The target is craniofacial development protein 2-like from the glassy-winged sharpshooter, Homalodisca vitripennis; the sequence used here may be a single domain of it. The binding site consists mostly of β-strands and their adjoining loops, with both hydrophobic and charged side chains.

Target sequence: MMKRRRINIMGISETKWKGSGSREVGQGYWIWWSGGENGRRNGVAVVMDKKMTSRVMEMDVVSERIIKATVRVEGKIMDIIQVYAPQTGCTDDEKREFEEDLERHVKEERTIIIGDFNTQVSKFR

Starting design, a 64-residue minibinder: NEDEFEIEEDDEEEVVEGDGDEPVRLSIITIDPKGIKIRKFLDASNNLEVILAFFKKVLEEEDQ

Folding the sequences together gives this model.
Amino acid sequence: MMKRRRINIMGISETKWKGSGSREVGQGYWIWWSGGENGRRNGVAVVMDKKMTSRVMEMDVVSERIIKATVRVEGKIMDIIQVYAPQTGCTDDEKREFEEDLERHVKEERTIIIGDFNTQVSKFR
Amino acid sequence: NEDEFEIEEDDEEEVVEGDGDEPVRLSIITIDPKGIKIRKFLDASNNLEVILAFFKKVLEEEDQ
């Protein structure tokens, strides 16, 4: 059935959850999260259903603002990057660090950026 | 075009009933042979069990 091929992922922004980790959360669903030691600021997480987790080639917990999942979908390699971008009031250093981290991790031709600013899709070439 | 993935971005953000404190934002992505659909939700609960139940509910709706 066509519905068996559907795979699902959820990005979560500004979790304010403490620490970083991954675990199964029942029925084959998995969560990865990244947060600071205090859990008062920032924080991102990604949840995947069982079918999506079976296609993951790499999970990169980059920072409290970035998680990257590299997946194989329909024979193609794709990056899905969950972000929480710095707000206007953040320092220039914090903004620069985020931009550098993101730029360093955008490597696949097929990249989808989701999260706490408009979803951005890299053009596939 | 060399690739046939159609990407549908939802410009509208949907409001979810949250618990009022420390709400989170969600992006739910469904991928199937037709393409990639992205839905965004504001003001969701930051309680993991509630978030997971919401995720499953959205996925059940997409199955119809």

All structures and effects on binding described here come from computer prediction, and none from measurement. Each trial makes substitutions in the template, meaning the best design so far, and is compared with it.

Q: Trial 1 changes glutamate 22 to aspartate and leucine 59 to isoleucine. The loop glutamate only grazes target Lys16, while the helix leucine touches target Asn8 and makes a backbone hydrogen bond to Arg6. What happens?

A: Predicted affinity rises, and both substitutions enter the template. Binder Asp22 forms a salt bridge with target Lys16, and Ile59 keeps the Asn8 contact without the hydrogen bond. Binder Thr30 and Asp32 gain polar contacts with target Asn8 and Arg6. These may help, but neither substitution can be credited alone.

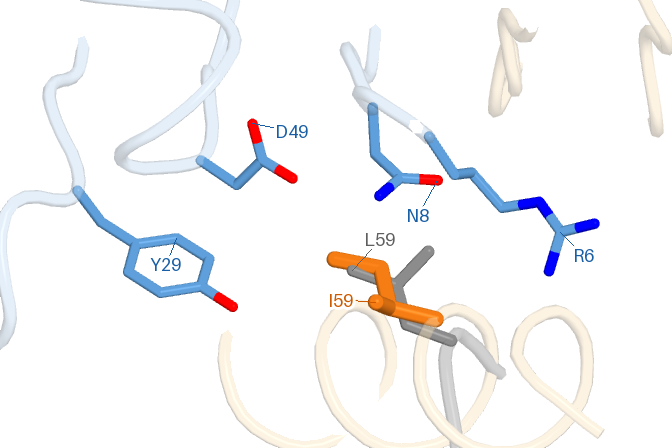
Leucine 59 to isoleucine near target Arg6, Asn8 and Tyr29, with the old side chain gray, the new one orange and target residues blue. Here and below, any dashes link polar atoms that lie close in one sampled model; the description keeps to bonds found in a majority of the models.

Q: Trial 2 changes two loop residues, phenylalanine 5 to histidine and proline 33 to lysine. The first rests on target Met78, the second on target Arg5 and Glu74. How does this fare?

A: The pair is predicted to be deleterious and is dropped. Neither new residue holds a steady target contact. Histidine probably suits the methionine less well, and lysine may be repelled by the arginine.

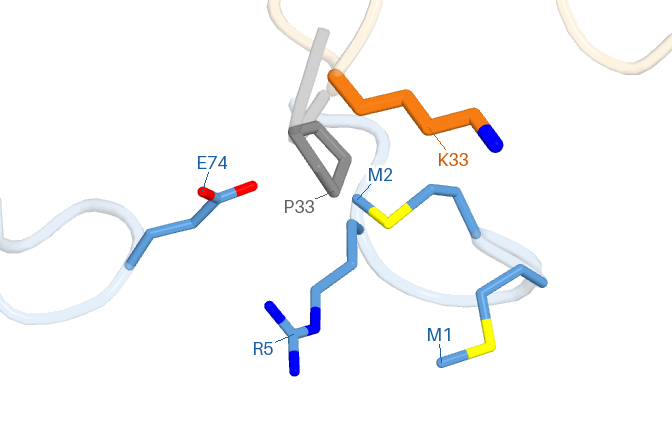
Proline 33 to lysine, with target Arg5 and Glu74.

Q: Trial 3 changes proline 33 to glycine and glycine 35 to lysine. The proline lies against target Arg5 and Glu74; the strand glycine has no steady target contact. What follows?

A: Predicted affinity rises, and both are carried forward. Binder Gly33 only brushes the target and Lys35 makes no lasting contact, but binder Phe5 gains packing on target Val73 and Lys76. Moving the flexible glycine from strand to loop may let the binder settle better.

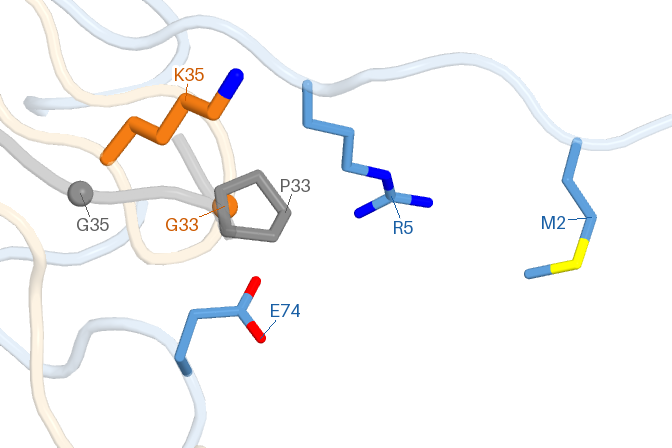
Proline 33 to glycine and glycine 35 to lysine, with target Met2, Arg5 and Glu74.

Q: Trial 4 changes isoleucine 7 to methionine in the binder's first strand, where it touches target Val121. What is the effect?

A: Predicted affinity falls, so the isoleucine stays. Binder Met7 reaches target Ile112 instead, and binder Ile29 loses its packing on target Ile9. The longer, unbranched side chain may disturb the fit of nearby strands.

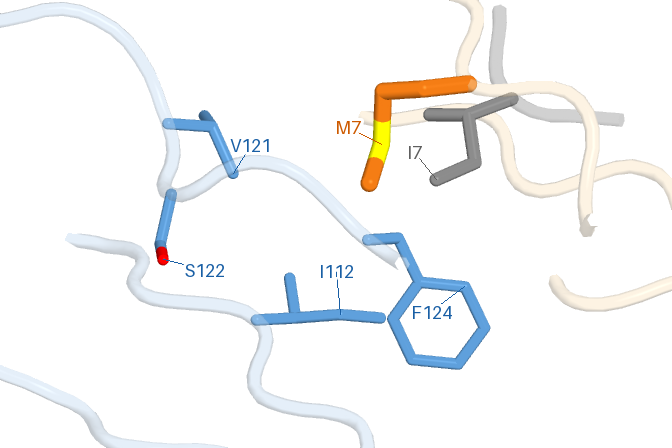
Isoleucine 7 to methionine, with target Ile112, Val121 and Phe124.

Q: Trial 5 changes valine 24 to isoleucine and aspartate 32 to glutamate, both in the binder's third strand. The valine packs against target Ile12, and the aspartate forms a salt bridge with target Arg6. What results?

A: The combination is predicted to be deleterious and is set aside. Binder Glu32 keeps the salt bridge and also touches target Arg4, but Ile24 merely skims target Ile12. Extra bulk may fit poorly at either position.

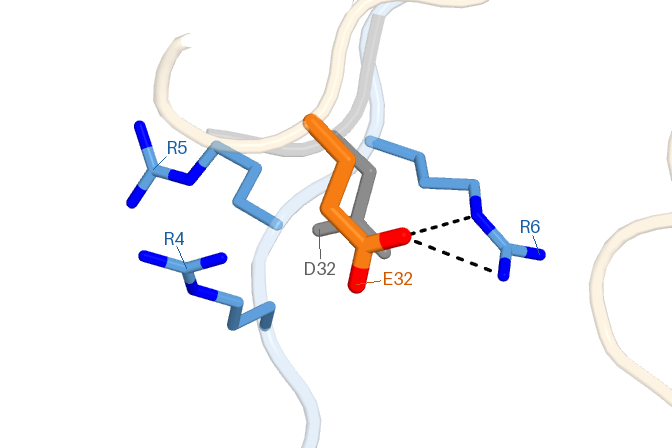
Aspartate 32 to glutamate beside target Arg4, Arg5 and Arg6.

Q: Trial 6 changes aspartate 3 to glutamate and isoleucine 29 to valine. The loop aspartate hardly meets the target. The strand isoleucine pairs its backbone with target Ile9 and packs among Ile9, Ile80 and Ile114. What does this do?

A: Predicted affinity is about unchanged, and the template stands. Binder Glu3 remains peripheral, while Val29 loses target Ile80 but keeps the rest. A smaller branched hydrophobic residue seems adequate here.

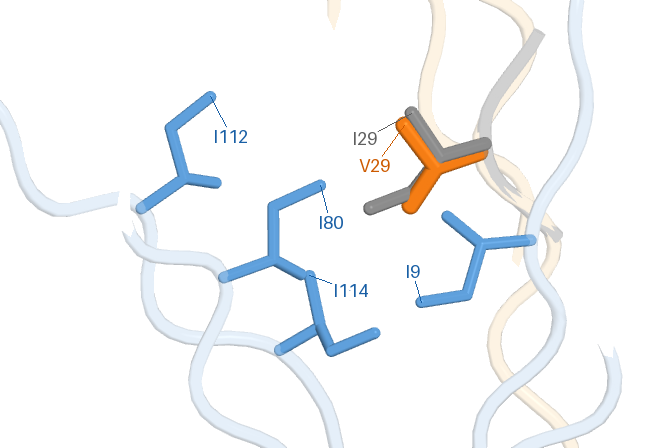
Isoleucine 29 to valine among target Ile9, Ile80 and Ile114.

Q: Trial 7 changes leucine 48 to methionine and glutamate 62 to proline, both in the helix. The leucine contacts target Trp17 and Ile31; the glutamate makes a backbone hydrogen bond to target Arg6. What is the outcome?

A: The pair is predicted to be neutral and is not adopted. Binder Met48 covers the same hydrophobic patch, while Pro62 has no steady target contact. Proline is probably tolerable because the helix is nearly at its end.

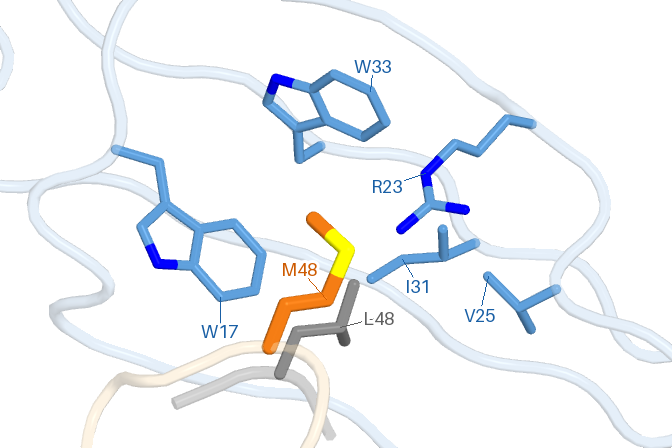
Leucine 48 to methionine, with target Trp17, Val25 and Ile31.

Q: Trial 8 changes leucine 26 to glycine and serine 27 to threonine in the third strand. The leucine packs on target Met10 and Ile12; the serine touches target Ile114 and hydrogen-bonds to the backbones of Gly11 and Gly115. What happens?

A: Predicted affinity falls sharply, and both are discarded. The binder shifts on the target. Its Thr27 retains the serine's contacts, but Gly26 gives up the hydrophobic packing. Glycine is the likelier cause, since it both leaves a gap and tends to destabilize strands.

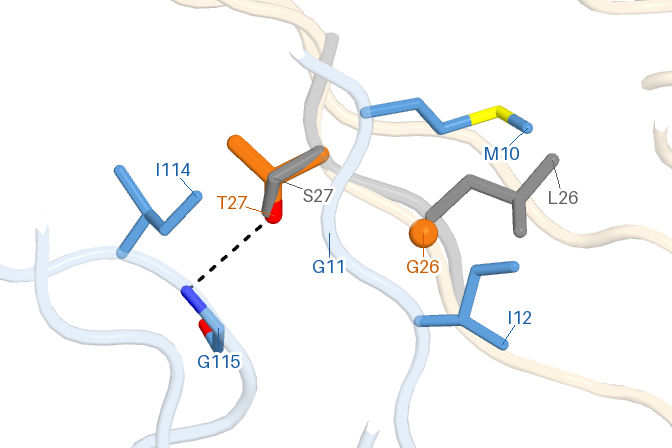
Serine 27 to threonine and leucine 26 to glycine, with target Met10, Gly11, Ile12 and Ile114.

Q: Trial 9 changes glutamate 4 to proline and phenylalanine 5 to leucine. The glutamate only skirts the target's C-terminal end, while the ring contacts target Val73, Lys76, Met78 and Phe124. How does the design respond?

A: Predicted affinity falls, leaving the template as it was. Binder Pro4 has no steady contact, and Leu5 just reaches target Met78. Leucine may be too small for this patch, or proline may redirect the loop.

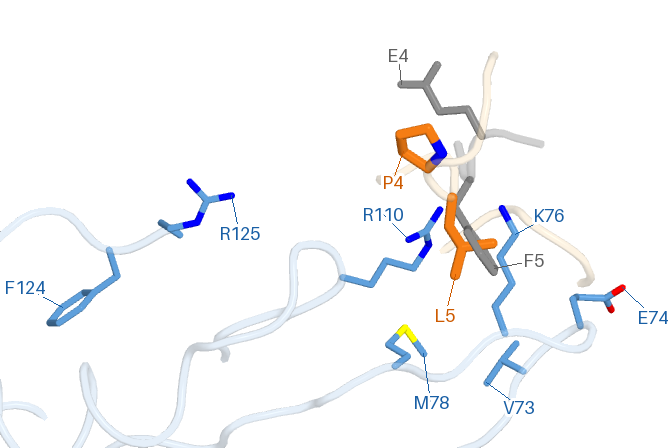
Phenylalanine 5 to leucine and glutamate 4 to proline, with target Val73, Lys76, Met78 and Phe124.

Q: Trial 10 changes aspartate 43 to methionine, at a position in the fourth strand with no steady target contact. What comes of it?

A: The substitution is predicted to be beneficial and joins the template. Binder Met43 makes no steady contact either, though binder Phe5 gains one with target Arg110. The contacts offer little explanation; methionine may simply suit a strand better than aspartate.

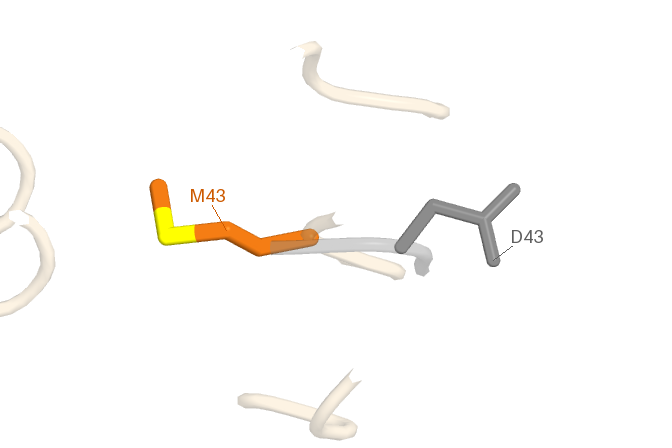
Aspartate 43 to methionine, with no target residue close enough to draw.

Q: Trial 11 changes arginine 25 to asparagine and phenylalanine 55 to tyrosine. The strand arginine pairs its backbone with target Ser13 and forms a salt bridge with Asp116. The helix phenylalanine nestles among target Asn8, Ile9, Met10, Tyr29 and Val47. What follows?

A: The pair is predicted to be strongly deleterious and is rejected. The binding pose moves, and binder Asn25 holds no steady contact. Binder Tyr55 hydrogen-bonds to the backbone of target Asn8 but loses Ile9. Either the lost strand anchor or the added hydroxyl could be responsible.

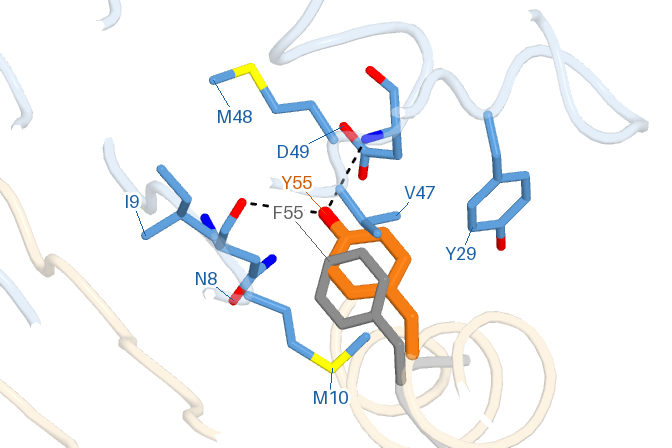
Phenylalanine 55 to tyrosine, with target Asn8, Ile9, Met10, Tyr29 and Val47.

Q: Trial 12 changes phenylalanine 5 to histidine and phenylalanine 55 to tryptophan. The first ring lies on the target patch around Val73 and Met78, the second in the pocket by target Met10 and Tyr29. What results?

A: Predicted affinity falls, and both phenylalanines remain. Binder Trp55 keeps the pocket contacts and adds target Met48, while His5 only grazes target Met78 and Arg110. As in trial 2, histidine packs poorly, so tryptophan's own effect is unclear.

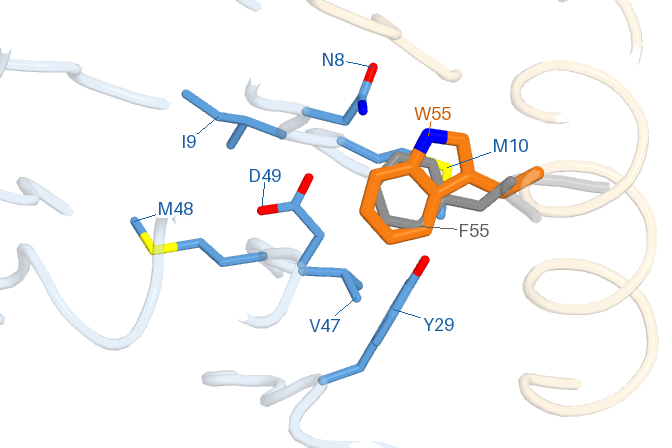
Phenylalanine 55 to tryptophan, with target Met10, Tyr29, Val47 and Met48.

Q: Trial 13 changes only phenylalanine 55 to isoleucine, in the pocket lined by target Asn8, Ile9, Met10, Tyr29 and Val47. How does it fare?

A: It is predicted to be deleterious and is not kept. Binder Ile55 packs only against target Met10, and binder Leu26 loses its hold on target Met10 and Ile12. Hydrophobicity alone appears insufficient without the ring's reach and shape.

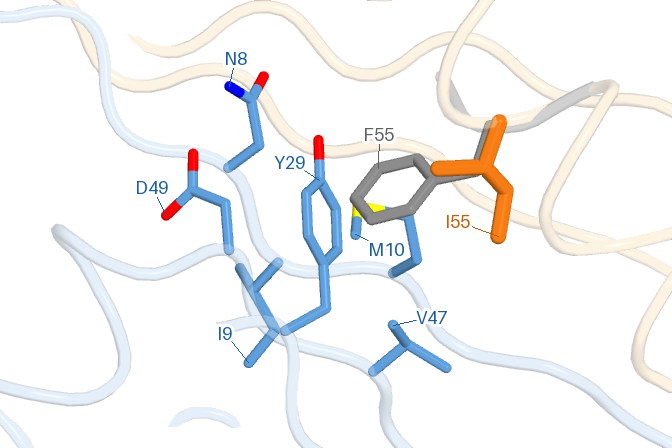
Phenylalanine 55 to isoleucine, with target Ile9, Met10, Tyr29 and Val47.

Q: Trial 14 changes isoleucine 59 to proline, where the helix meets target Asn8 and Tyr29. What is the effect?

A: Predicted affinity falls, so the template keeps isoleucine. Binder Pro59 still touches target Asn8 but no longer Tyr29. Lying deeper in the helix than position 62, this proline may also distort the backbone.

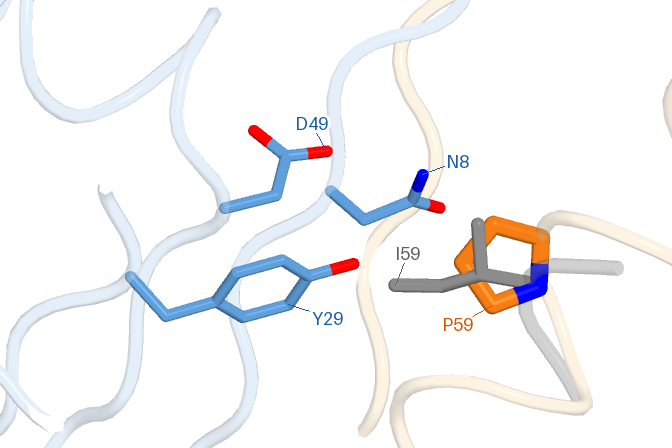
Isoleucine 59 to proline beside target Asn8 and Tyr29.

Q: Trial 15 changes aspartate 22 to alanine, at the loop position that forms a salt bridge with target Lys16. What happens?

A: The substitution is predicted to be neutral, and the aspartate stays. Binder Ala22 scarcely touches the lysine, so the salt bridge seems to contribute little, perhaps because water competes for both charges.

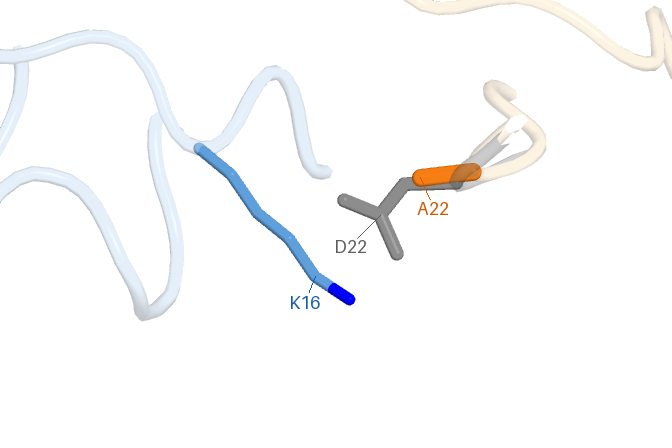
Aspartate 22 to alanine next to target Lys16.

Q: Trial 16 changes leucine 48 to alanine and phenylalanine 55 to aspartate. The leucine covers target Trp17 and Ile31, and the ring fills the pocket by target Met10. What is the outcome?

A: Predicted affinity falls steeply, and neither is retained. No reliable binding pose emerges, so new contacts cannot be described. Shrinking one hydrophobic anchor while putting a charge in a largely nonpolar pocket probably undermines the helix's docking.

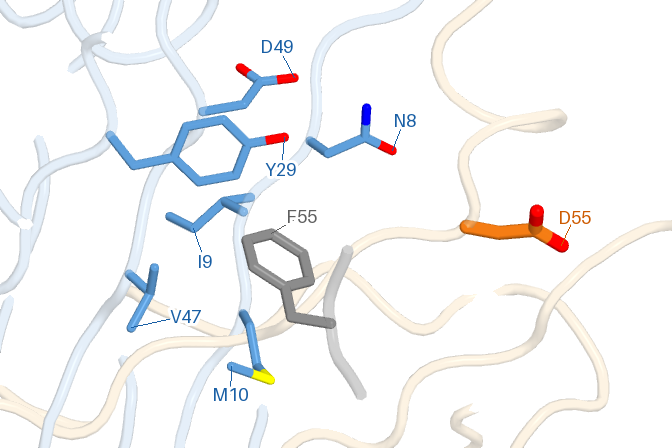
Phenylalanine 55 to aspartate, laid onto the template's pose, with target Met10, Tyr29 and Val47.

Q: Trial 17 changes isoleucine 51 to valine and phenylalanine 55 to leucine. The helix isoleucine rests on target Met10 and Ile12, while the ring spans from target Asn8 to Val47 across the pocket. What does this do?

A: The pair is predicted to be deleterious and is left out. Binder Val51 keeps only target Ile12, and Leu55 only target Met10. As in trial 13, a smaller side chain seems to underfill the pocket, though valine may share the blame.

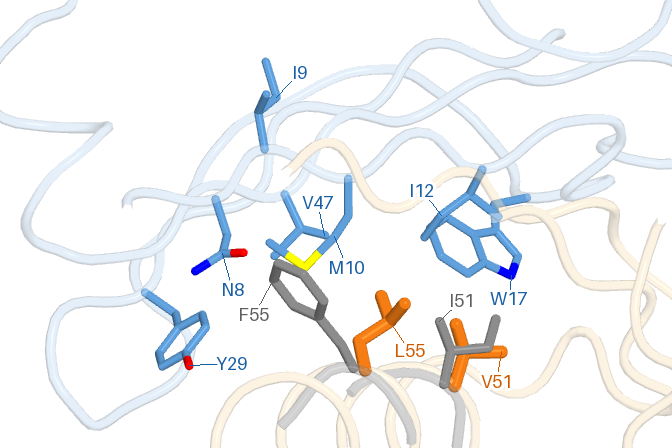
Phenylalanine 55 to leucine and isoleucine 51 to valine, with target Met10, Ile12, Tyr29 and Val47.

Q: Which design is best overall?

A: It is the template from trial 10, carrying glutamate 22 to aspartate, proline 33 to glycine, glycine 35 to lysine, aspartate 43 to methionine and leucine 59 to isoleucine. Its predicted affinity is far above that of the start, and its interface is modelled with confidence.

Final sequence: NEDEFEIEEDDEEEVVEGDGDDPVRLSIITIDGKKIKIRKFLMASNNLEVILAFFKKVIEEEDQ

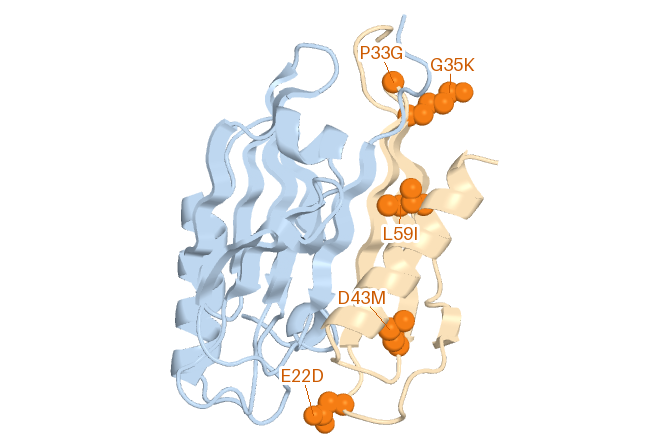
The whole final complex, with the target pale blue, the binder pale orange and side chains that differ from the start as orange spheres.

Q: What does this target want from a binder?

A: The predictions favor a strand, binder residues 25 to 31, whose backbone pairs with target Ile7, Ile9, Gly11 and Ser13. Along it, they favor arginine at 25 facing target Asp116, leucine at 26 over Met10 and Ile12, and isoleucine or valine at 29.

On the binder's helix, they favor phenylalanine at 55, supported by leucine or methionine at 48 and isoleucine at 51 and 59. Binder Phe5 supplies another ring near target Met78, although its replacements are tested only in pairs. Away from these anchors, glycine at 33 with lysine at 35, and methionine at 43, are favored, while the charge at 22 appears optional.

The predictions argue against methionine at 7, proline at 59 and smaller side chains at 55. With less certainty, because the evidence comes from paired substitutions, they also argue against histidine or leucine at 5, asparagine at 25, glycine at 26 and a charge at 55.